# Side-chain swaps in a nanobody designed against an Alteromonadaceae carrier domain

Target, a carrier domain-containing protein from Alteromonadaceae: MSMRETLLSIIEQSFEELNDTREPGNLLSFHPEVALYGANSSLDSVDLVNLLLAIEERIEDELDISFTIANEKALSQKNSPFKTVKSLCDYLQIELAK

Starting nanobody (VHH): QVQLVETGGGLVQAGGSLRLSCAASGSLLNVENMGWFRQAPGKEREFVATIKWSDGSPYYADSVKGRFTISRDNGKNMVYLQMHSLKPEDTAIYYCAAIDVFYDRDFQLLVYWGQGTQVTVSS

Modelled complex:
Amino acid sequence: MSMRETLLSIIEQSFEELNDTREPGNLLSFHPEVALYGANSSLDSVDLVNLLLAIEERIEDELDISFTIANEKALSQKNSPFKTVKSLCDYLQIELAK
Amino acid sequence: QVQLVETGGGLVQAGGSLRLSCAASGSLLNVENMGWFRQAPGKEREFVATIKWSDGSPYYADSVKGRFTISRDNGKNMVYLQMHSLKPEDTAIYYCAAIDVFYDRDFQLLVYWGQGTQVTVSS
Repeated sequence: MSMRETLLSIIEQSFEELNDTREPGNLLSFHPEVALYGANSSLDSVDLVNLLLAIEERIEDELDISFTIANEKALSQKNSPFKTVKSLCDYLQIELAK
Repeated sequence: QVQLVETGGGLVQAGGSLRLSCAASGSLLNVENMGWFRQAPGKEREFVATIKWSDGSPYYADSVKGRFTISRDNGKNMVYLQMHSLKPEDTAIYYCAAIDVFYDRDFQLLVYWGQGTQVTVSS
């Protein structure tokens, strides 16, 4: 599996983890163009923080990389990578290749 | 910048109570939520409770509903977590968090974390 395919799988499984706590009529849909926040998103800011923490955990578990997404420095970047699943995946791919 | 300082942690017997306080300094203009997360040894940081800064609406993790109460004092930039019926599994470092959201041209999420306060619940 490519790194990108692995990262998309990690993000998808993190969505599934969030869905374990949501009502059946309010499940989050996963695909690369899903908005992570904003007018077209069903995630509020707390949901997004929880998603990012779940992704961090899975990156450490599956890739053995200790990487923090939900920190002051990463989250304060001007053109935020959290517009969509795709932009988040693009961001992670770049940061983990460093 | 937002700076967060937690107080009120300590050692308590199971069934006991503690009240955590979080003092925020700096600008809260763009803060959407403030709240509490916790991290037990060997576990991931997890959500406990949050309060929406605009209207005071609280939200709780299922594991703490009915036992914990989050509240705020906007005049003093304070957030409180009143904990009752404490259990050994509540043992963790409790972090205050402020979640800023910037809607300028693009969405930007900024999370400020405090340094944490230890809560230890003995059996």

The target site combines a largely nonpolar helical surface (V46, L48, V49, L53, L75) with polar groups such as S45 and E72, and with loops bearing Y37, S80, F82 and K83. The starting binder meets it through CDR1, CDR2, much of CDR3 and several framework residues. Numbering is sequential along each chain and follows no antibody scheme.

All structures and outcomes here are computed from models of the interface, and none is measured. Each step alters the binder and is compared with the working design, the best one up to that point.

## CDR1 and position 108 of CDR3

Step 1. Our calculations indicate that N33H favors complex formation. In CDR1, N33 hydrogen-bonds to target S45 and rests against target V46, whereas histidine keeps only the V46 contact. Elsewhere, binder F102 reaches target L75 and binder D106 reaches target S80, while the like-charged neighbor of binder E44 changes from target E60 to E17. A flat ring may suit the valine better than an amide does, though the gain could also come from these wider adjustments. H33 is carried forward.

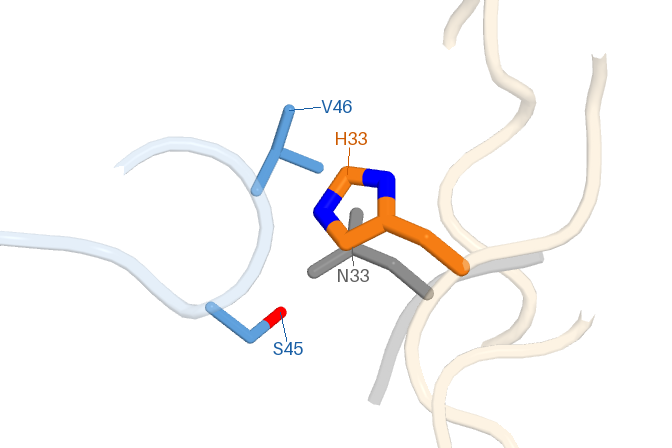
N33H beside target S45 and V46, with the old side chain in gray, the new one in orange and target residues in blue. Only one of the repeated predictions is pictured each time, with dashes for its possible hydrogen bonds; the description keeps to bonds found in a majority of the models.

Step 2. Swapped into the working design, Q108N is predicted to impair binding severely. Q108, in CDR3, lies against target L75 and S80, and the variant yields no reliable model of the complex. Asparagine keeps the amide but is one methylene shorter, so reach may matter here. Q108 stays.

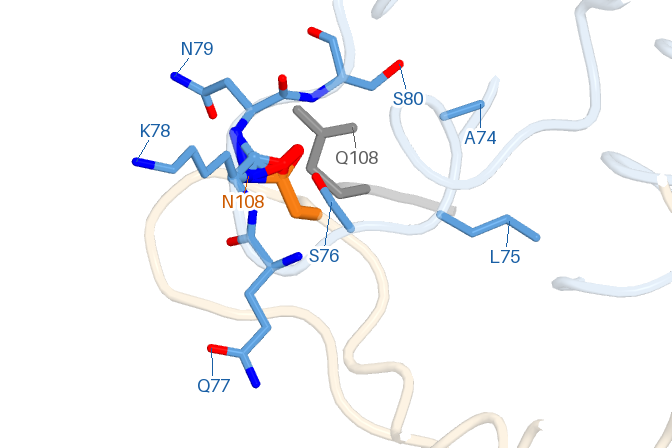
Q108N with target residues A74 to S80.

Step 3. Following E32D, the binder is expected to bind more strongly. In CDR1, E32 hydrogen-bonds to target Y37 and S45, and the shorter aspartate retains only the bond to S45. Binder Q108 also loses touch with target S80. These losses do not explain the gain, although a less flexible acid may cost less to hold against the serine hydroxyl. D32 joins the working design.

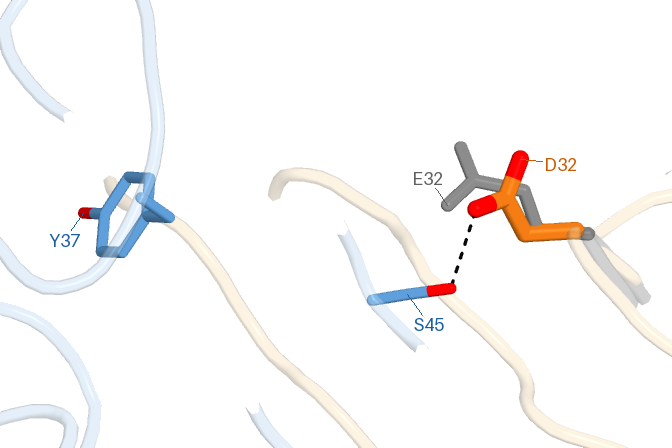
E32D beside target Y37 and S45.

Step 4. The calculations indicate that D32K strongly disfavors the complex. Where aspartate accepts a hydrogen bond from target S45, lysine brings a long, positive side chain that cannot accept one, and no dependable binding mode emerges. Both acids are accommodated here, which suggests a preference for a carboxylate. D32 is retained.

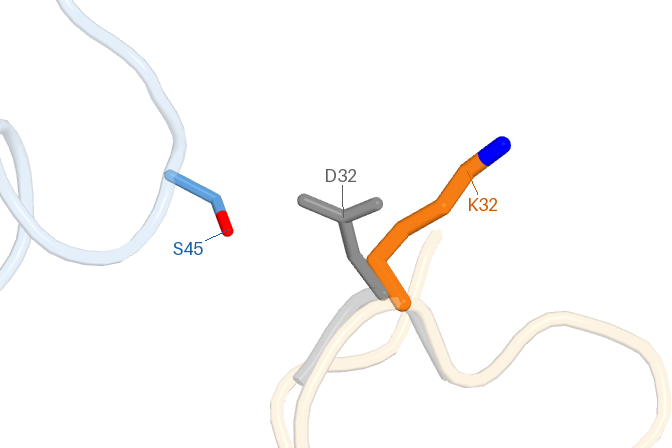
D32K, overlaid on the earlier pose, near target S45.

Step 5. Introduced into the working design, H33Y sharply impairs predicted binding. H33 sits against target V46, but with tyrosine the binder cannot be placed with confidence. Since asparagine and histidine both fit, the larger ring probably exceeds the available space. H33 remains.

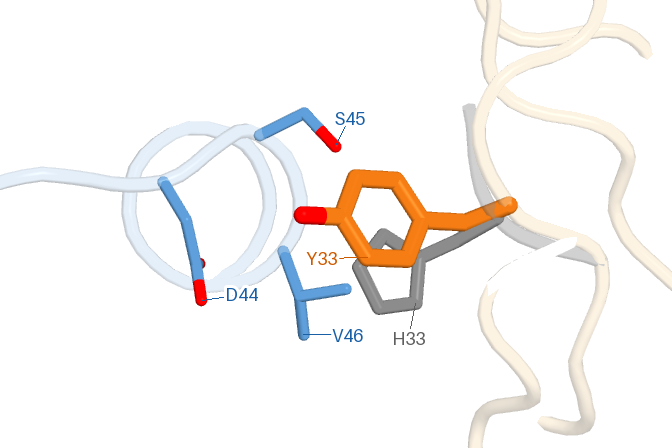
H33Y, overlaid on the earlier pose, with target D44, S45 and V46.

## CDR3 positions 109 and 110

Step 6. After L110Y, the binder is predicted to bind much more weakly. L110 contacts target N71, E72 and L75, and the tyrosine variant has no convincing docked structure. A long, rigid ring may be hard to fit against this stretch of the target. The swap is dropped.

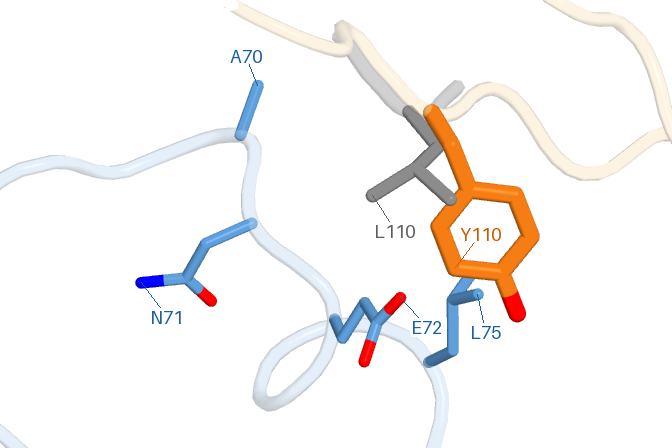
L110Y, overlaid on the earlier pose, with target A70, N71, E72 and L75.

Step 7. By our calculations, L109Y strongly disfavors complex formation. L109 nestles against target L48, V49 and F82, a hydrophobic patch well matched to leucine. With tyrosine the arrangement becomes uncertain, plausibly because the patch accommodates neither the added bulk nor a hydroxyl. L109 stays.

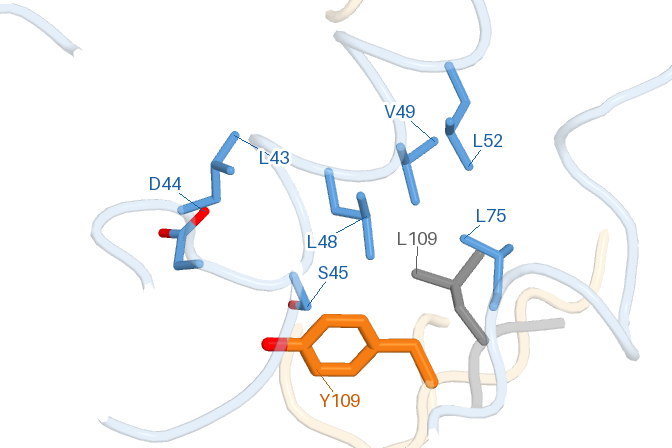
L109Y with nearby target residues including S45, L48, V49 and L75.

Step 8. Placed in the working design, L110V boosts predicted binding. Valine touches the same target residues as leucine: N71, E72 and L75. Binder Y112 now packs against and hydrogen-bonds to target E72, and binder Q108 regains target S80, although framework R45 leaves target L53. Together with step 6, this suggests that a compact residue at 110 lets its neighbors settle closer. V110 is adopted.

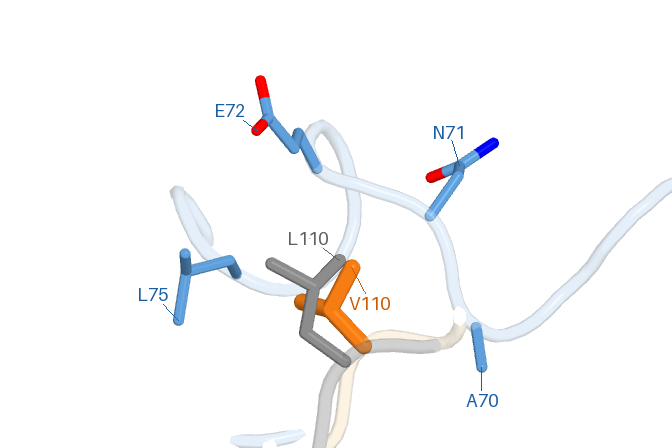
L110V with target A70, N71, E72 and L75.

## CDR3 between target S45, L75 and K83

Step 9. Following Y103Q, the binder is expected to bind about as strongly as before. Y103 packs against and hydrogen-bonds to target Y37, whereas glutamine makes no lasting contact, and binder F107 also loses target L48 and F82. In exchange, binder V101 meets target Y37 and binder Q108 hydrogen-bonds to the backbone of target Q77. The loop seems able to compensate, but with no clear gain the working design keeps Y103.

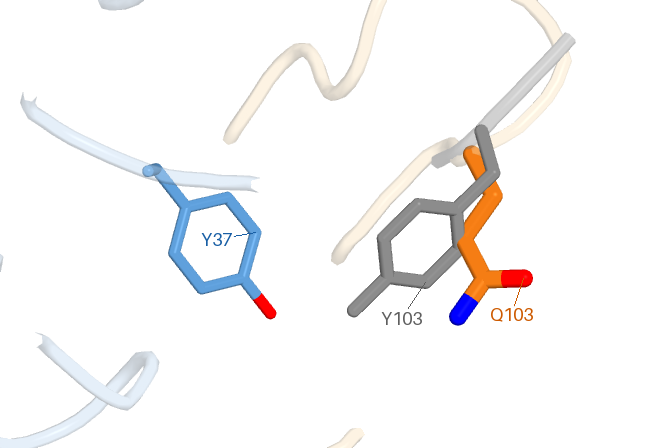
Y103Q beside target Y37.

Step 10. The calculations indicate that V101S/L109K greatly disfavors the complex. V101 only grazes target S45, while L109 lies against target S45, L48, V49 and F82. The variant gives no trustworthy pose. Burying a lysine charge on that mostly nonpolar patch would be costly, but the serine may also contribute, and this step cannot separate them. Neither is kept.

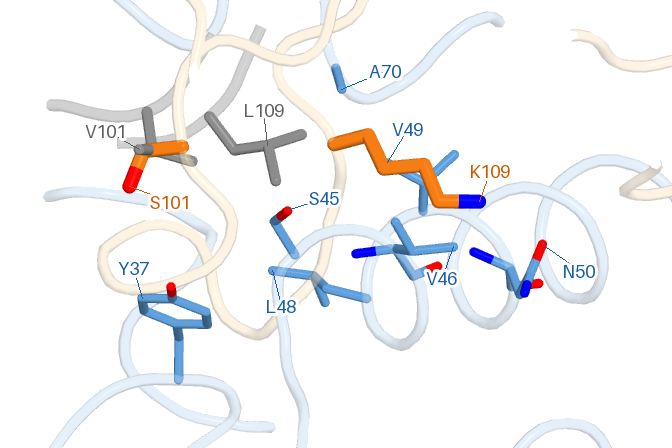
V101S/L109K, overlaid on the earlier pose, with target residues including Y37, S45, L48 and V49.

Step 11. Swapped into the working design, Q108V is predicted to impair binding severely. The glutamine's contacts with target L75 and S80 give way to an unresolved binding mode. Valine is short, like asparagine, and also lacks an amide, so it may be unable to span the two residues. Q108 stays.

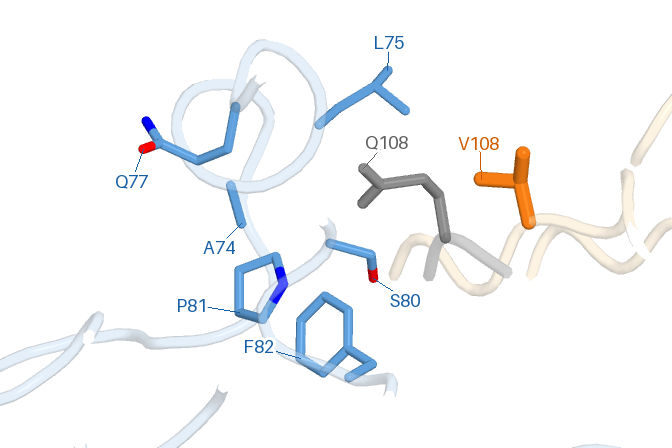
Q108V, overlaid on the earlier pose, with target residues including L75, Q77, S80 and F82.

Step 12. With F107Y/Q108W, the binder is expected to bind far more weakly. F107 packs against target Y37, L48 and F82 and makes a backbone hydrogen bond with target S80, while Q108 contacts target L75 and S80. No reliable complex is found for the variant. Tryptophan is a large addition at an already sensitive position, though the pairing leaves the cause open. Both swaps are discarded.

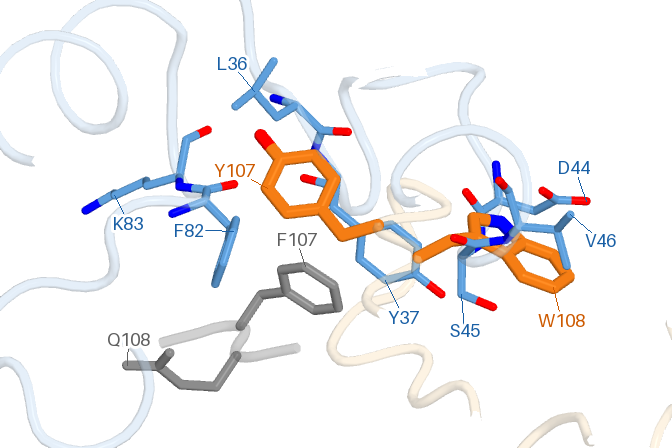
F107Y/Q108W, overlaid on the earlier pose, with target residues including Y37, S45, F82 and K83.

Step 13. Our calculations indicate that D106E is roughly neutral toward complex formation. D106 touches target S80. The longer glutamate keeps that contact, hydrogen-bonds to the S80 backbone and forms a salt bridge with target K83, while framework R45 returns to target L53. The added contacts bring no clear benefit, perhaps because such polar interactions compete with water. D106 is retained.

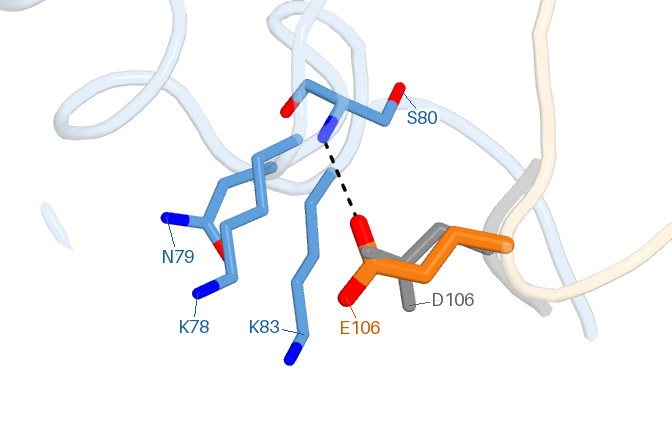
D106E with target K78, N79, S80 and K83.

Step 14. Introduced into the working design, Q108Y markedly impairs predicted binding. Once more, replacing the residue that contacts target L75 and S80 leaves the binder without a well-defined placement. With shorter and bulkier replacements both faring badly, the position appears to need glutamine's combination of reach, slimness and polarity. Q108 remains.

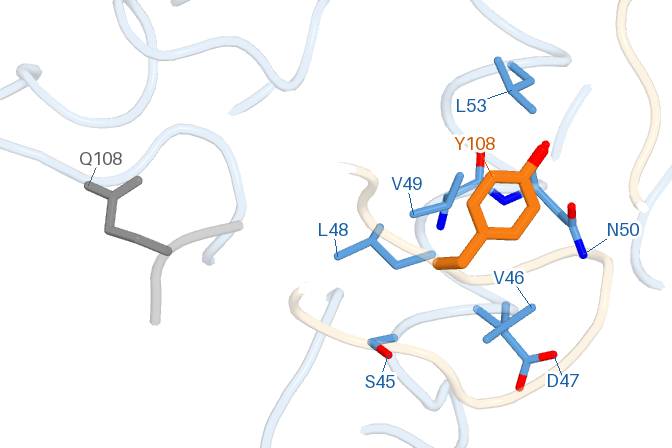
Q108Y, overlaid on the earlier pose, with target residues S45 to N50 and L53.

Step 15. Following V101T, the binder is predicted to bind much more weakly. Threonine has nearly the shape of valine, yet the variant cannot be docked convincingly. The marginal contact of V101 with target S45 does not explain this. A nonpolar residue may help to shape CDR3, in which case the serine in step 10 could also have mattered. V101 stays.

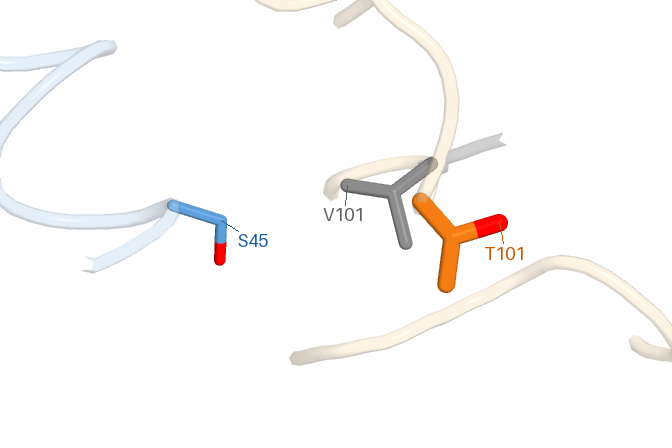
V101T, overlaid on the earlier pose, near target S45.

## CDR3 at the target's Y37 loop and V46 helix

Step 16. The calculations indicate that D100V/F107Y favors complex formation. Position 100 makes no persistent target contact as either residue. Y107 keeps target Y37 and extends to G38 and A39, giving up the phenylalanine's contacts with target L48, F82 and S80. This more polar loop surface may suit a ring with a hydroxyl.

Around it, binder L109 gains target Y37, binder Q108 bonds to the backbone of target Q77, and framework R45 regains target L53. Binder Y103 releases target Y37, and binder D106 leaves target S80. Removing the charge at 100 could affect the loop's shape, so neither swap can take sole credit. Tyrosine is evidently tolerated at 107 in this setting, which points toward tryptophan as the difficulty in step 12. Both V100 and Y107 are carried forward.

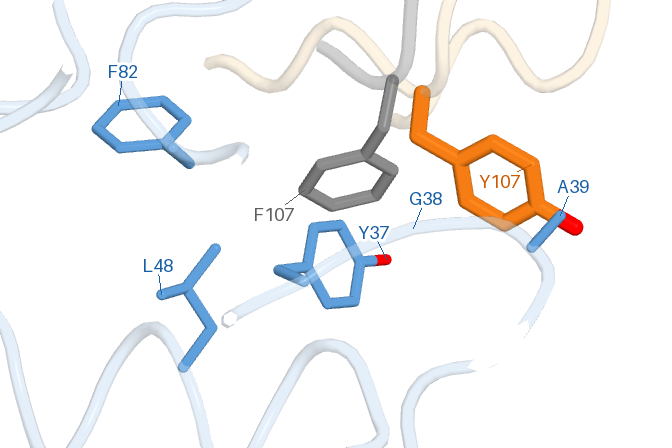
F107Y with target Y37, G38, A39, L48 and F82.

Step 17. Swapped into the working design, R105F/Y107N greatly impairs predicted binding. R105 only brushes target L75, and phenylalanine finds no stable partner. N107 keeps target Y37 but no longer covers G38 and A39, although binder D106 regains target S80. Loss of the broad aromatic surface is a plausible cause, but exchanging a charge for a greasy ring at 105 may add to it. The pair is dropped.

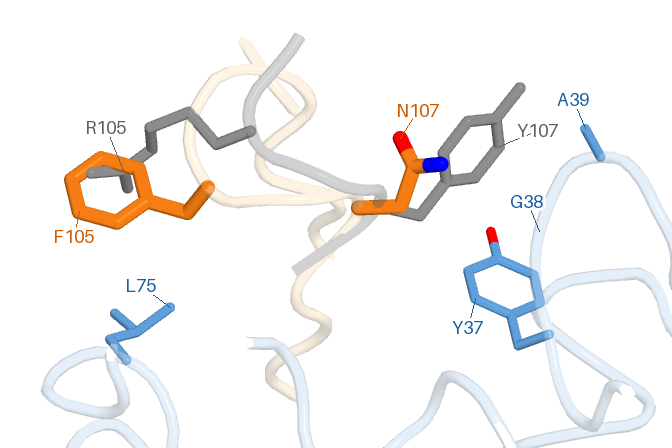
R105F/Y107N with target Y37, G38, A39 and L75.

Step 18. After I99T/V110M, the binder is expected to bind far more weakly. I99 packs against target V46 and V49, whereas threonine turns to target S45, touching it and forming a hydrogen bond. V110 contacts target N71 and L75, whereas methionine meets target S76 instead. Binder F102 loses target L75, and binder D106 loses target K83. In CDR1, H33 gains a hydrogen bond to target D44, but D32, now against target S45, also comes near that like charge. The new polar contacts apparently fail to replace the lost hydrophobic packing, though neither swap is isolated. Neither is kept.

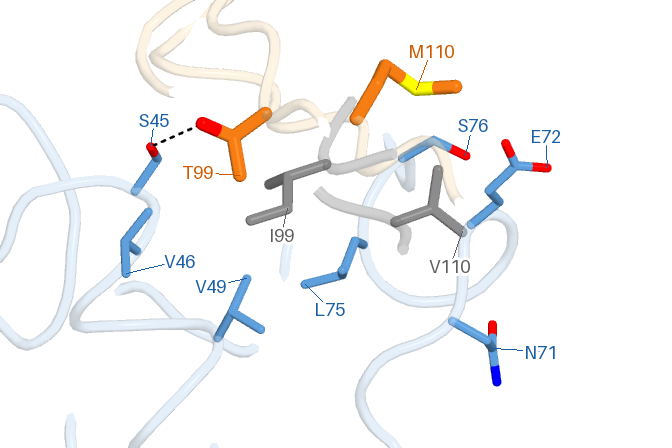
I99T/V110M with target residues including S45, V46, V49, N71, L75 and S76.

Step 19. Our calculations indicate that I99V strongly disfavors the complex. Valine keeps target V49 but, with one carbon fewer, no longer reaches target V46. Threonine also lacks that contact, which suggests that bridging both valines is the important role of isoleucine. I99 is retained.

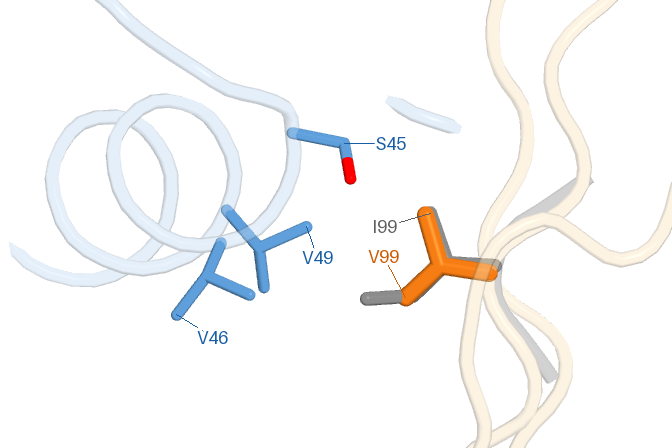
I99V with target S45, V46 and V49.

## The assembled interface

The best design overall is that of step 16, carrying E32D/N33H/D100V/F107Y/L110V. It is predicted to bind far better than the starting nanobody, and its interface is modelled with confidence.

Final sequence: QVQLVETGGGLVQAGGSLRLSCAASGSLLNVDHMGWFRQAPGKEREFVATIKWSDGSPYYADSVKGRFTISRDNGKNMVYLQMHSLKPEDTAIYYCAAIVVFYDRDYQLVVYWGQGTQVTVSS

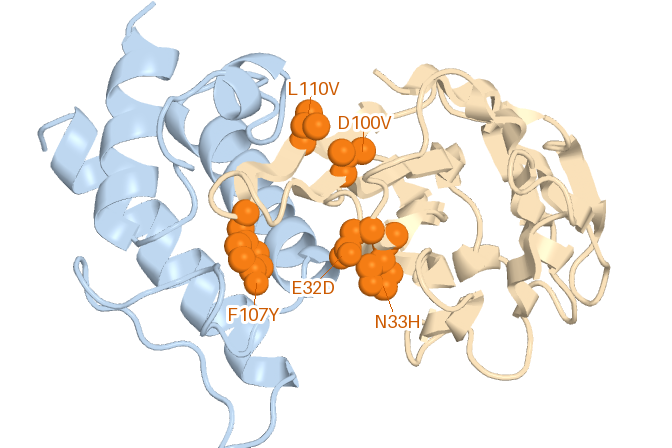
The whole final complex, with the target in pale blue, the binder in pale orange and side chains that differ from the start as orange spheres.

The predictions favor closely fitted nonpolar side chains on the target's helical surface. Binder I99 spans target V46 and V49, binder L109 covers target L48 and F82, and a compact V110 meets target N71 and L75, with its neighbor Y112 bonding to target E72. Framework F37, F47 and W113, which were not varied, extend the packing over target V46, V49 and L53.

Around this core, the models favor a short acid at binder position 32 for target S45, histidine at 33 against target V46, and glutamine at 108, which bonds to the backbone of target L75 and Q77. An aromatic residue at 107 suits the target's Y37 loop, with tyrosine favored in the company of V100. Valine is preferred at 101 despite its scant contact. Binder positions 103 and 106 look more forgiving of the swaps tried, and either acid at 106 can pair with target K83.

The predictions argue against tyrosine at binder positions 33, 108, 109 and 110, lysine at 32 and probably at 109, shorter side chains at 99 and 108, and a hydroxyl at 101. They also caution against trading hydrophobic fit for extra polar contacts, which are not by themselves a sign of stronger predicted binding to this target.